A protein surface that mixes oily side chains with charged ones poses a double problem: a binder must cover the nonpolar parts without leaving polar groups stripped of water and unpaired. Here that surface belongs to a Pseudomonas PemK/MazF family toxin from a type II toxin-antitoxin system, and the binder is a helical minibinder of 66 residues. Every structure and every effect on binding below is a computed estimate, presumably reasonable but never measured.

Target: MKKLTTAVDVGQLKQGDIIKLDLDPTVGHEQQDFRPCVVLSVAPWNKAIRGFAFVVPLTNKAHPNPNAEYPALNAEQTDCGIQGTALLDQIRSLDAIGRNGRLVGCVTDQQFIDDLRMAICLIMGVDKSFFAGEES

Starting binder: SREEDERLRQESVDLIVEGVADDPDMTSDLLIGLLVGMRSGIDSRRLLRAVREIVRDHEAAKRAAQ

In silico complex, binder last:
């Protein structure tokens, strides 16, 4: 695993990379979830936004909402044996350096990445008011 | 201000849609990035600067490939 220590390291991440991050707020307690995440942001974003990565967390736990069909990543779809269900409703931009980020490997199956992109686009379409401005 | 934030957001969308129209996959990836950035509380001016940099670099890469 490669530790992400600089904005350049984070800026070299590409869509489909798998990183482990501390996901819990560090409200006096930390590392309950040092979890694998799929980087969804493309390399130009990672370079330009400096130090942040847009990630989708993976979980091995049973899916709490049977009506939400989130893509499941199998270990053979990676170069690093990581697996789990992609929690699309928890996609976040996170400070990868500040959350002890470590590059583990990458998704090797482009279909899985395309499925994630498709699902996120659908979520964006449901929330169209987001681009038209917000009510306060 | 909210009005400025909305203006900056719309400017970012317009730049992506117009600036990378030749690459629909890149267009949707950048719009996803913008959406996620806004939902994560990243400052609208920072997002716009990132978008401007990305679009400028995209145009330069197209020119270099000619």
């Amino acid at each position: 695993m490669k530790k992400l220590t600089t904005a350049v390291d984070v800026g070299q991440l590409k869509q489909g990379d798998i990183i482990k991050l501390d996901l819990d707020p560090t409200v006096g307690h930390e590392q309950q979830d040092f979890r694998p995440c799929v980087v969804l942001s493309v390399a130009p974003w990672n370079k330009a936004i400096r130090g942040f990565a847009f990630v989708v967390p993976l979980t091995n736990k049973a899916h709490p909402n049977p009506n939400a069909e989130y893509p499941a990543l199998n270990a053979e779809q990676t170069d690093c044996g990581i697996q789990g269900t992609a929690l699309l409703d928890q996609i976040r931009s996170l400070d990868a350096i500040g959350r002890n980020g470590r590059l583990v490997g990458c998704v090797t199956d482009q279909q899985f990445i395309d499925d994630l992109r498709m699902a996120i686009c659908l979520i964006m379409g449901v929330d169209k008011s987001f681009f038209a401005g917000e009510e306060s | 201000s909210r009005e400025e934030d909305e203006r900056l957001r719309q400017e970012s969308v317009d730049l992506i849609v117009e600036g990378v129209a030749d690459d629909p996959d890149m267009t949707s990836d950048l719009l996803i990035g913008l959406l996620v950035g806004m939902r994560s509380g990243i400052d609208s001016r920072r997002l716009l600067r990132a978008v401007r940099e990305i679009v400028r670099d995209h145009e330069a890469a197209k020119r270099a490939a000619q």

The binder meets the toxin mainly through helices 2 and 3. Each round makes substitutions in the best design so far, called the reference, and is judged against it.

Round 1 pairs M38G in helix 2 with A50Q in helix 3. M38 rests on target F130, and A50 on target A48. The predicted verdict is a badly impaired binder. No reliable pose emerges, so explanations are tentative: glycine removes a side chain and may loosen the helix, while glutamine may crowd a close approach. Either could be responsible.

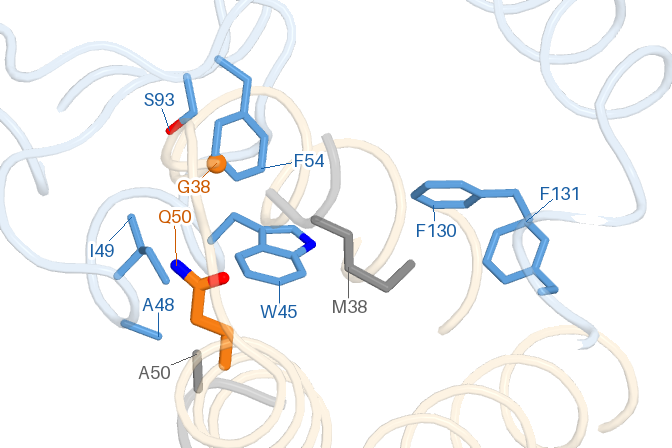
M38G and A50Q on the reference pose near target A48 and F130, with old side chains gray, new ones orange and target residues blue. These views use one predicted model apiece and draw its polar contacts as dashes; some don't hold up in repeat predictions, and the text doesn't count them.

Round 2 tries E53G, removing a helix 3 glutamate that leans on target A48. Under this substitution, the interface is predicted to become much weaker. The variant cannot be placed with confidence. One lost contact seems a thin explanation, and glycine's poor support for helices may contribute.

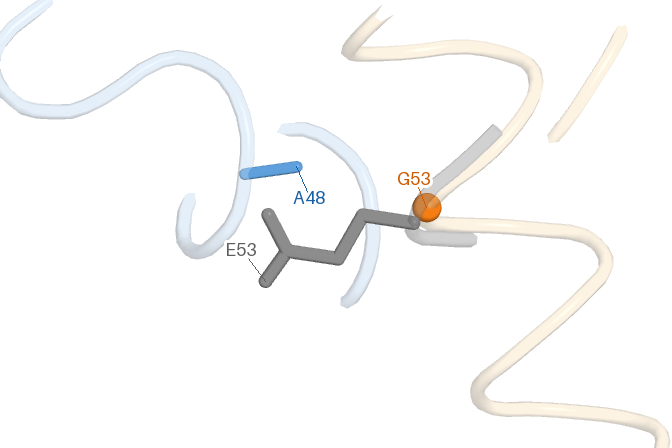
E53G overlaid on the reference pose beside target A48.

Round 3 makes M26F in helix 2, where methionine only grazes target P44. Given M26F, the variant is expected to surpass the reference, and it becomes the new one. The ring lies against target V42 and P44, probably covering this nonpolar patch better than a flexible chain does. Meanwhile, binder D25 loses its salt bridge to target R117, and binder L30 and I32 ease away from target W45 and I120, respectively.

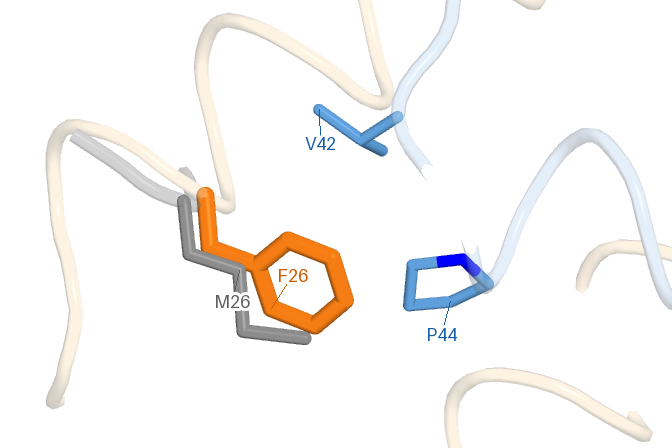
M26F beside target V42 and P44.

Round 4 combines R9A and L30F. R9, in helix 1, has no lasting target contact, while L30, in helix 2, brushes target V42 and W45. With both in place, this is likely a far poorer binder, and it has no dependable pose. The larger ring may not fit, or losing arginine may unsettle the binder itself.

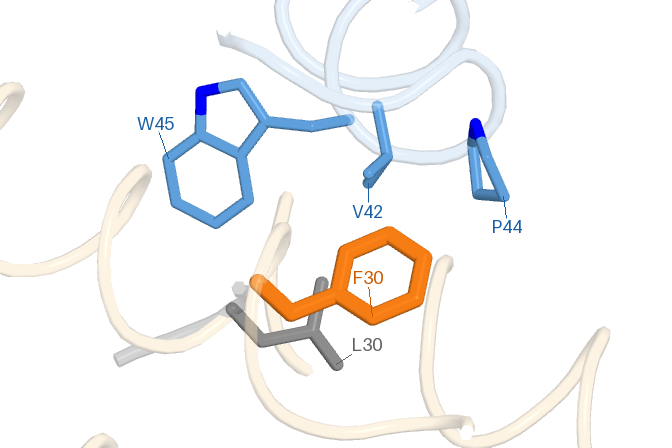
L30F on the reference pose near target V42, P44 and W45.

Round 5 brings R39V and E53R. Binder R39, in helix 2, lies against target M124. E53 touches target A48 and, in this reference, forms a salt bridge with target R50. Were the binder to take on both, the predicted result would be a large loss of binding. The bound arrangement is uncertain. Arginine at 53 could repel target R50, and valine favors helices less than arginine does, but the effects cannot be separated.

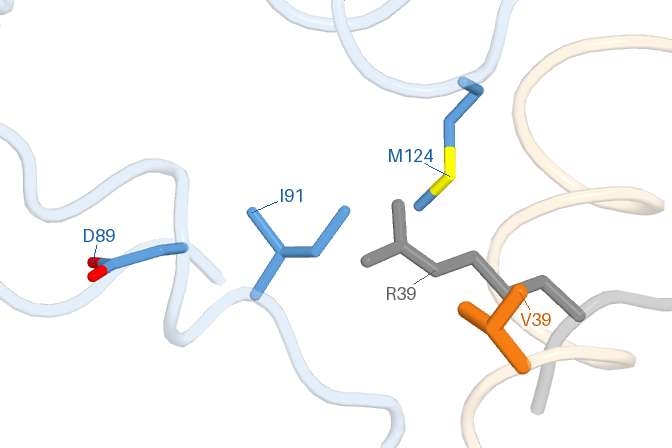
R39V near target D89, I91 and M124.

Round 6 tests E53L alone, putting a nonpolar side chain in place of the glutamate that meets target A48 and R50. The computed verdict is an impaired binder. Leucine hardly reaches target A48 and cannot form the salt bridge. That loss apparently outweighs new packing of binder L35 on target V126 and binder V36 on target M124.

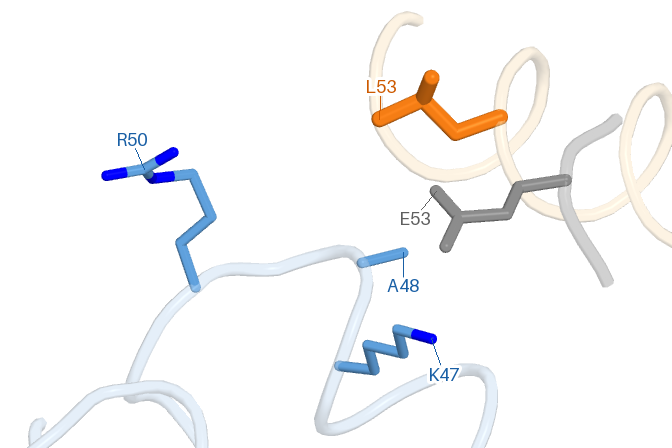
E53L near target K47, A48 and R50.

Round 7 replaces the same glutamate with a flexible, unbranched side chain, E53M. Under this substitution, the modelled interface becomes weaker. Methionine keeps the contact with target A48, which suggests that packing alone cannot replace the charge facing target R50.

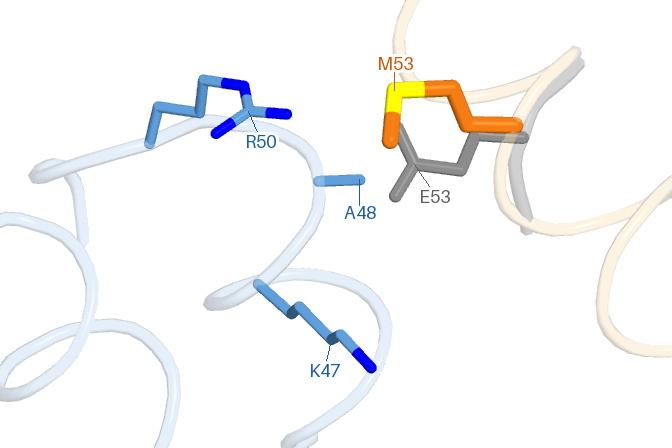
E53M alongside target K47, A48 and R50.

Round 8 makes I54Y in helix 3, where isoleucine nestles among target P44, W45 and A48. Given I54Y, the variant is expected to fall far short of the reference. No trustworthy pose results. Tyrosine's long, flat ring and polar hydroxyl may be a poor match for a space that suits a compact aliphatic group.

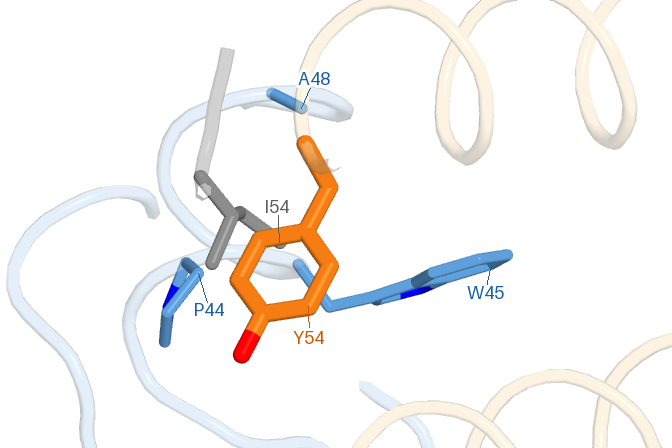
I54Y near target P44, W45 and A48.

Round 9 tries E53F, offering a ring where glutamate meets target A48 and R50. The prediction is a poorer binder than the reference. Phenylalanine finds no stable partner on the target. Binder Q10 gains contact with target G133, and binder L30 gains packing and a backbone hydrogen bond with target W45, but these seem not to repay the lost salt bridge.

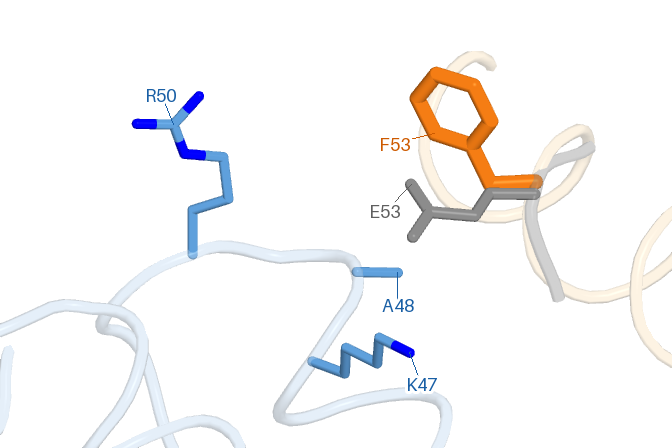
E53F near target K47, A48 and R50.

Round 10 joins I32F with I42E. Binder I32, in helix 2, sits against target F54 and C121, and binder I42, in a loop, against target F52. Were the binder to adopt both, predicted binding would drop sharply. The new contacts cannot be assigned reliably. The ring may be too bulky, or glutamate may pay for shedding water beside an aromatic surface.

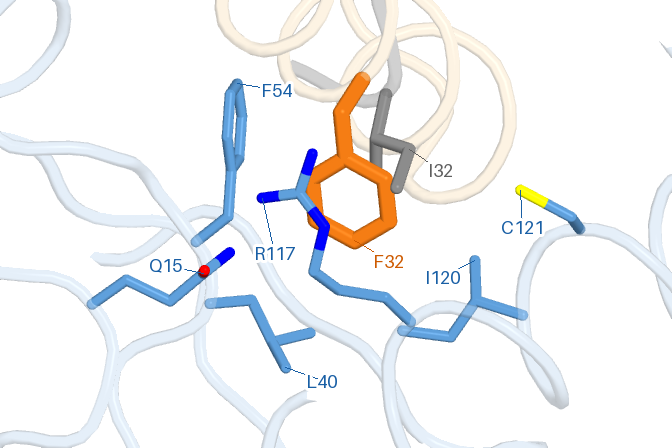
I32F among target F54, R117, I120 and C121.

Round 11 makes S28L and G33A in helix 2. Serine lightly touches target R117, and glycine skims target W45 and F54. The predicted verdict is an improved binder, and both substitutions join M26F in the reference. L28 now meets target C121, while A33 and neighboring L34 contact target W45. Added nonpolar burial and a steadier helix are plausible reasons, though neither substitution can be credited alone. The gain comes even though binder R39 leaves target M124 and E53 loses its salt bridge, so that bridge may not be the whole story at position 53.

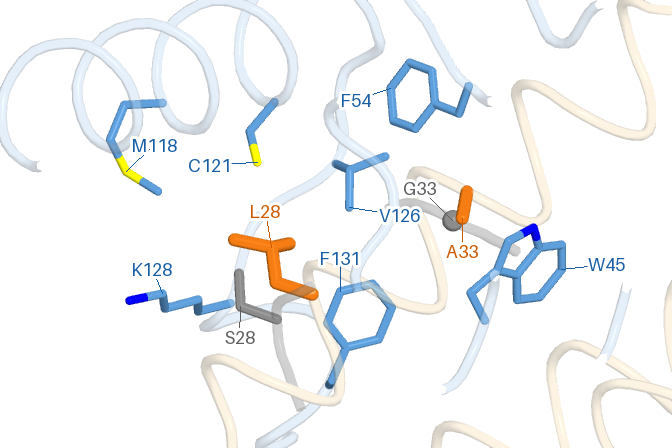
S28L and G33A with target W45, F54 and C121.

Round 12 tests S40L in helix 2. Serine touches target S93 and hydrogen-bonds to its backbone. Under S40L, the interface is expected to become much weaker. Leucine reaches target F54, I91, R92 and S93, but the hydrogen bond is gone. Packing also shifts elsewhere: new contacts form with target R117, F130 and F131, while binder F26, L28 and I32 lose target V42, C121 and F54, respectively. The extra bulk probably displaces the helix as well as depriving a backbone group of its partner.

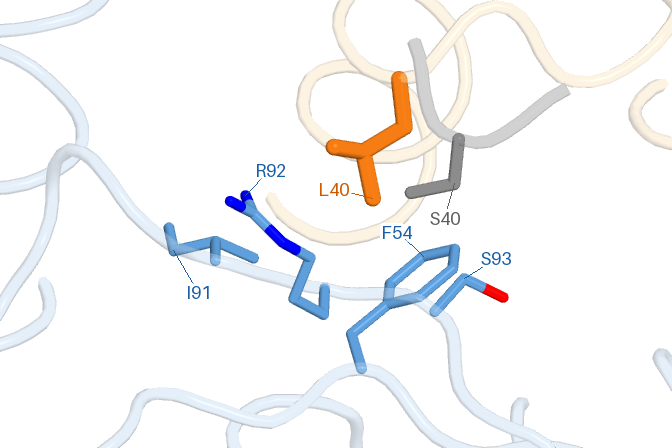
S40L against target F54, I91, R92 and S93.

Round 13 combines D25E and I32L in helix 2. Aspartate has only marginal contact with target R117, and isoleucine rests on target F54 and C121. Given this pair, the variant is expected to outdo the reference, and both are carried forward. E25 forms a salt bridge with target R117, L32 keeps the old partners and adds target V126, and binder E53 regains its bridge to target R50. Glutamate's extra methylene may supply reach, and leucine's different branching may fit better, but their shares are unknown.

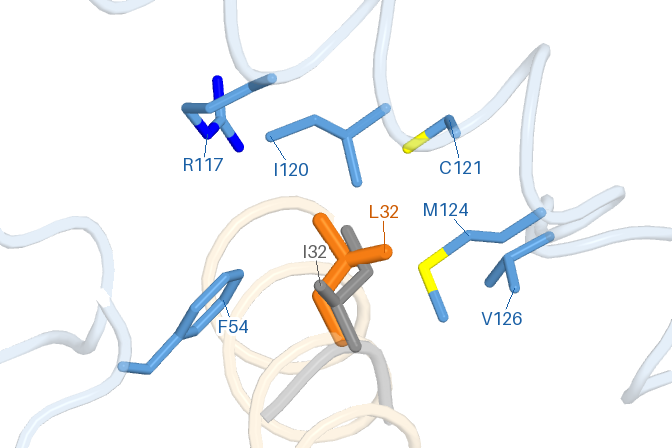
I32L among target F54, C121, M124 and V126.

Round 14 pairs F26G with I54V. Binder F26 covers target V42 and P44, and binder I54 meets target P44, W45 and A48. With both substituted, this is likely a much poorer binder, with no convincing pose. Both remove nonpolar surface around target P44, and glycine may also destabilize helix 2.

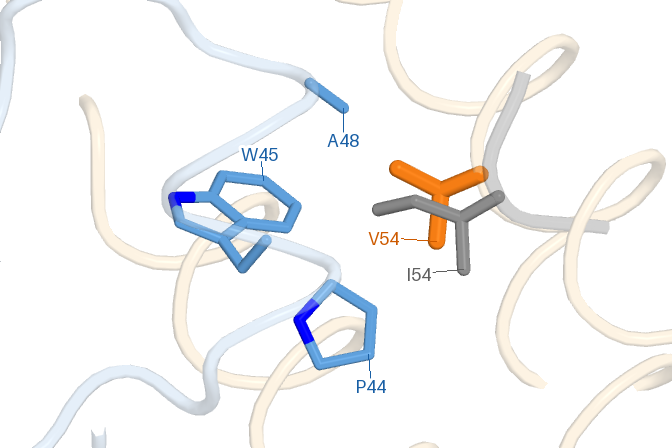
I54V on the reference pose beside target P44, W45 and A48.

Round 15 makes E25Y and A33I. E25 pairs with target R117, and A33 sits against target W45. Were the binder to take these on, the expected result would be a severe loss of binding. Its placement is unresolved. Tyrosine gives up the charge, and isoleucine may be too large so close to the tryptophan; either could account for the drop.

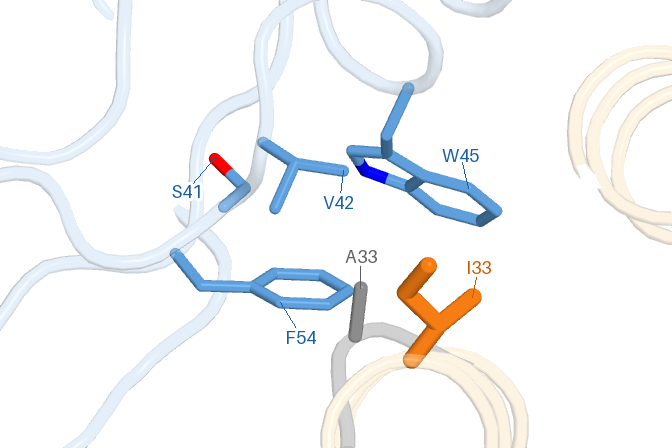
A33I near target S41, V42, W45 and F54.

Round 16 tries D29E in helix 2. The aspartate hydrogen-bonds to target Q15, touches target V42 and forms a salt bridge with target R117. The computed verdict is a greatly impaired binder. Glutamate keeps all of these interactions, while binder L32 loses target C121. The contacts do not explain so large a drop, though fitting a longer side chain to the same partners may introduce strain.

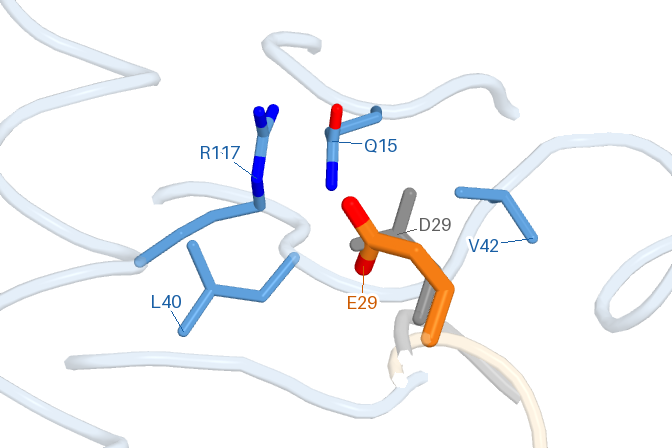
D29E among target Q15, L40, V42 and R117.

The best design overall is the reference from round 13, carrying D25E, M26F, S28L, I32L and G33A. It is predicted to bind far better than the start, with a confidently modelled interface.

Final binder: SREEDERLRQESVDLIVEGVADDPEFTLDLLLALLVGMRSGIDSRRLLRAVREIVRDHEAAKRAAQ

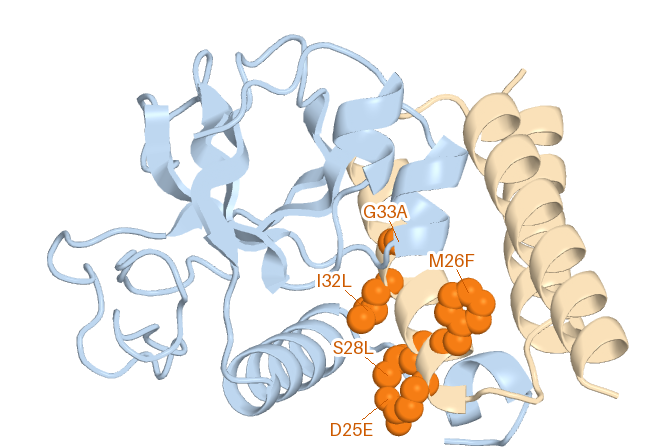
The final complex, with the target pale blue, the binder pale orange and side chains that differ from the start as orange spheres.

For this target, the predictions favor a closely fitted nonpolar face on helix 2: an aromatic ring at binder position 26 over target V42 and P44, leucines at 28 and 32 around target C121, and a small alanine at 33 against target W45. Evidence for the last three comes from paired substitutions. Helix 3 adds a compact isoleucine at 54. Binder V36 packs against the target's strands and binder R46 hydrogen-bonds to its backbone, though neither is tested.

Around this face, the predictions favor polar groups of the right length: glutamate at 25 and aspartate at 29 for target R117, serine at 40 for the backbone of target S93, and glutamate at 53 near target R50. They disfavor trading those polar groups for nonpolar bulk, lengthening the acid at 29, putting tyrosine at 54 and introducing glycine into the interface helices.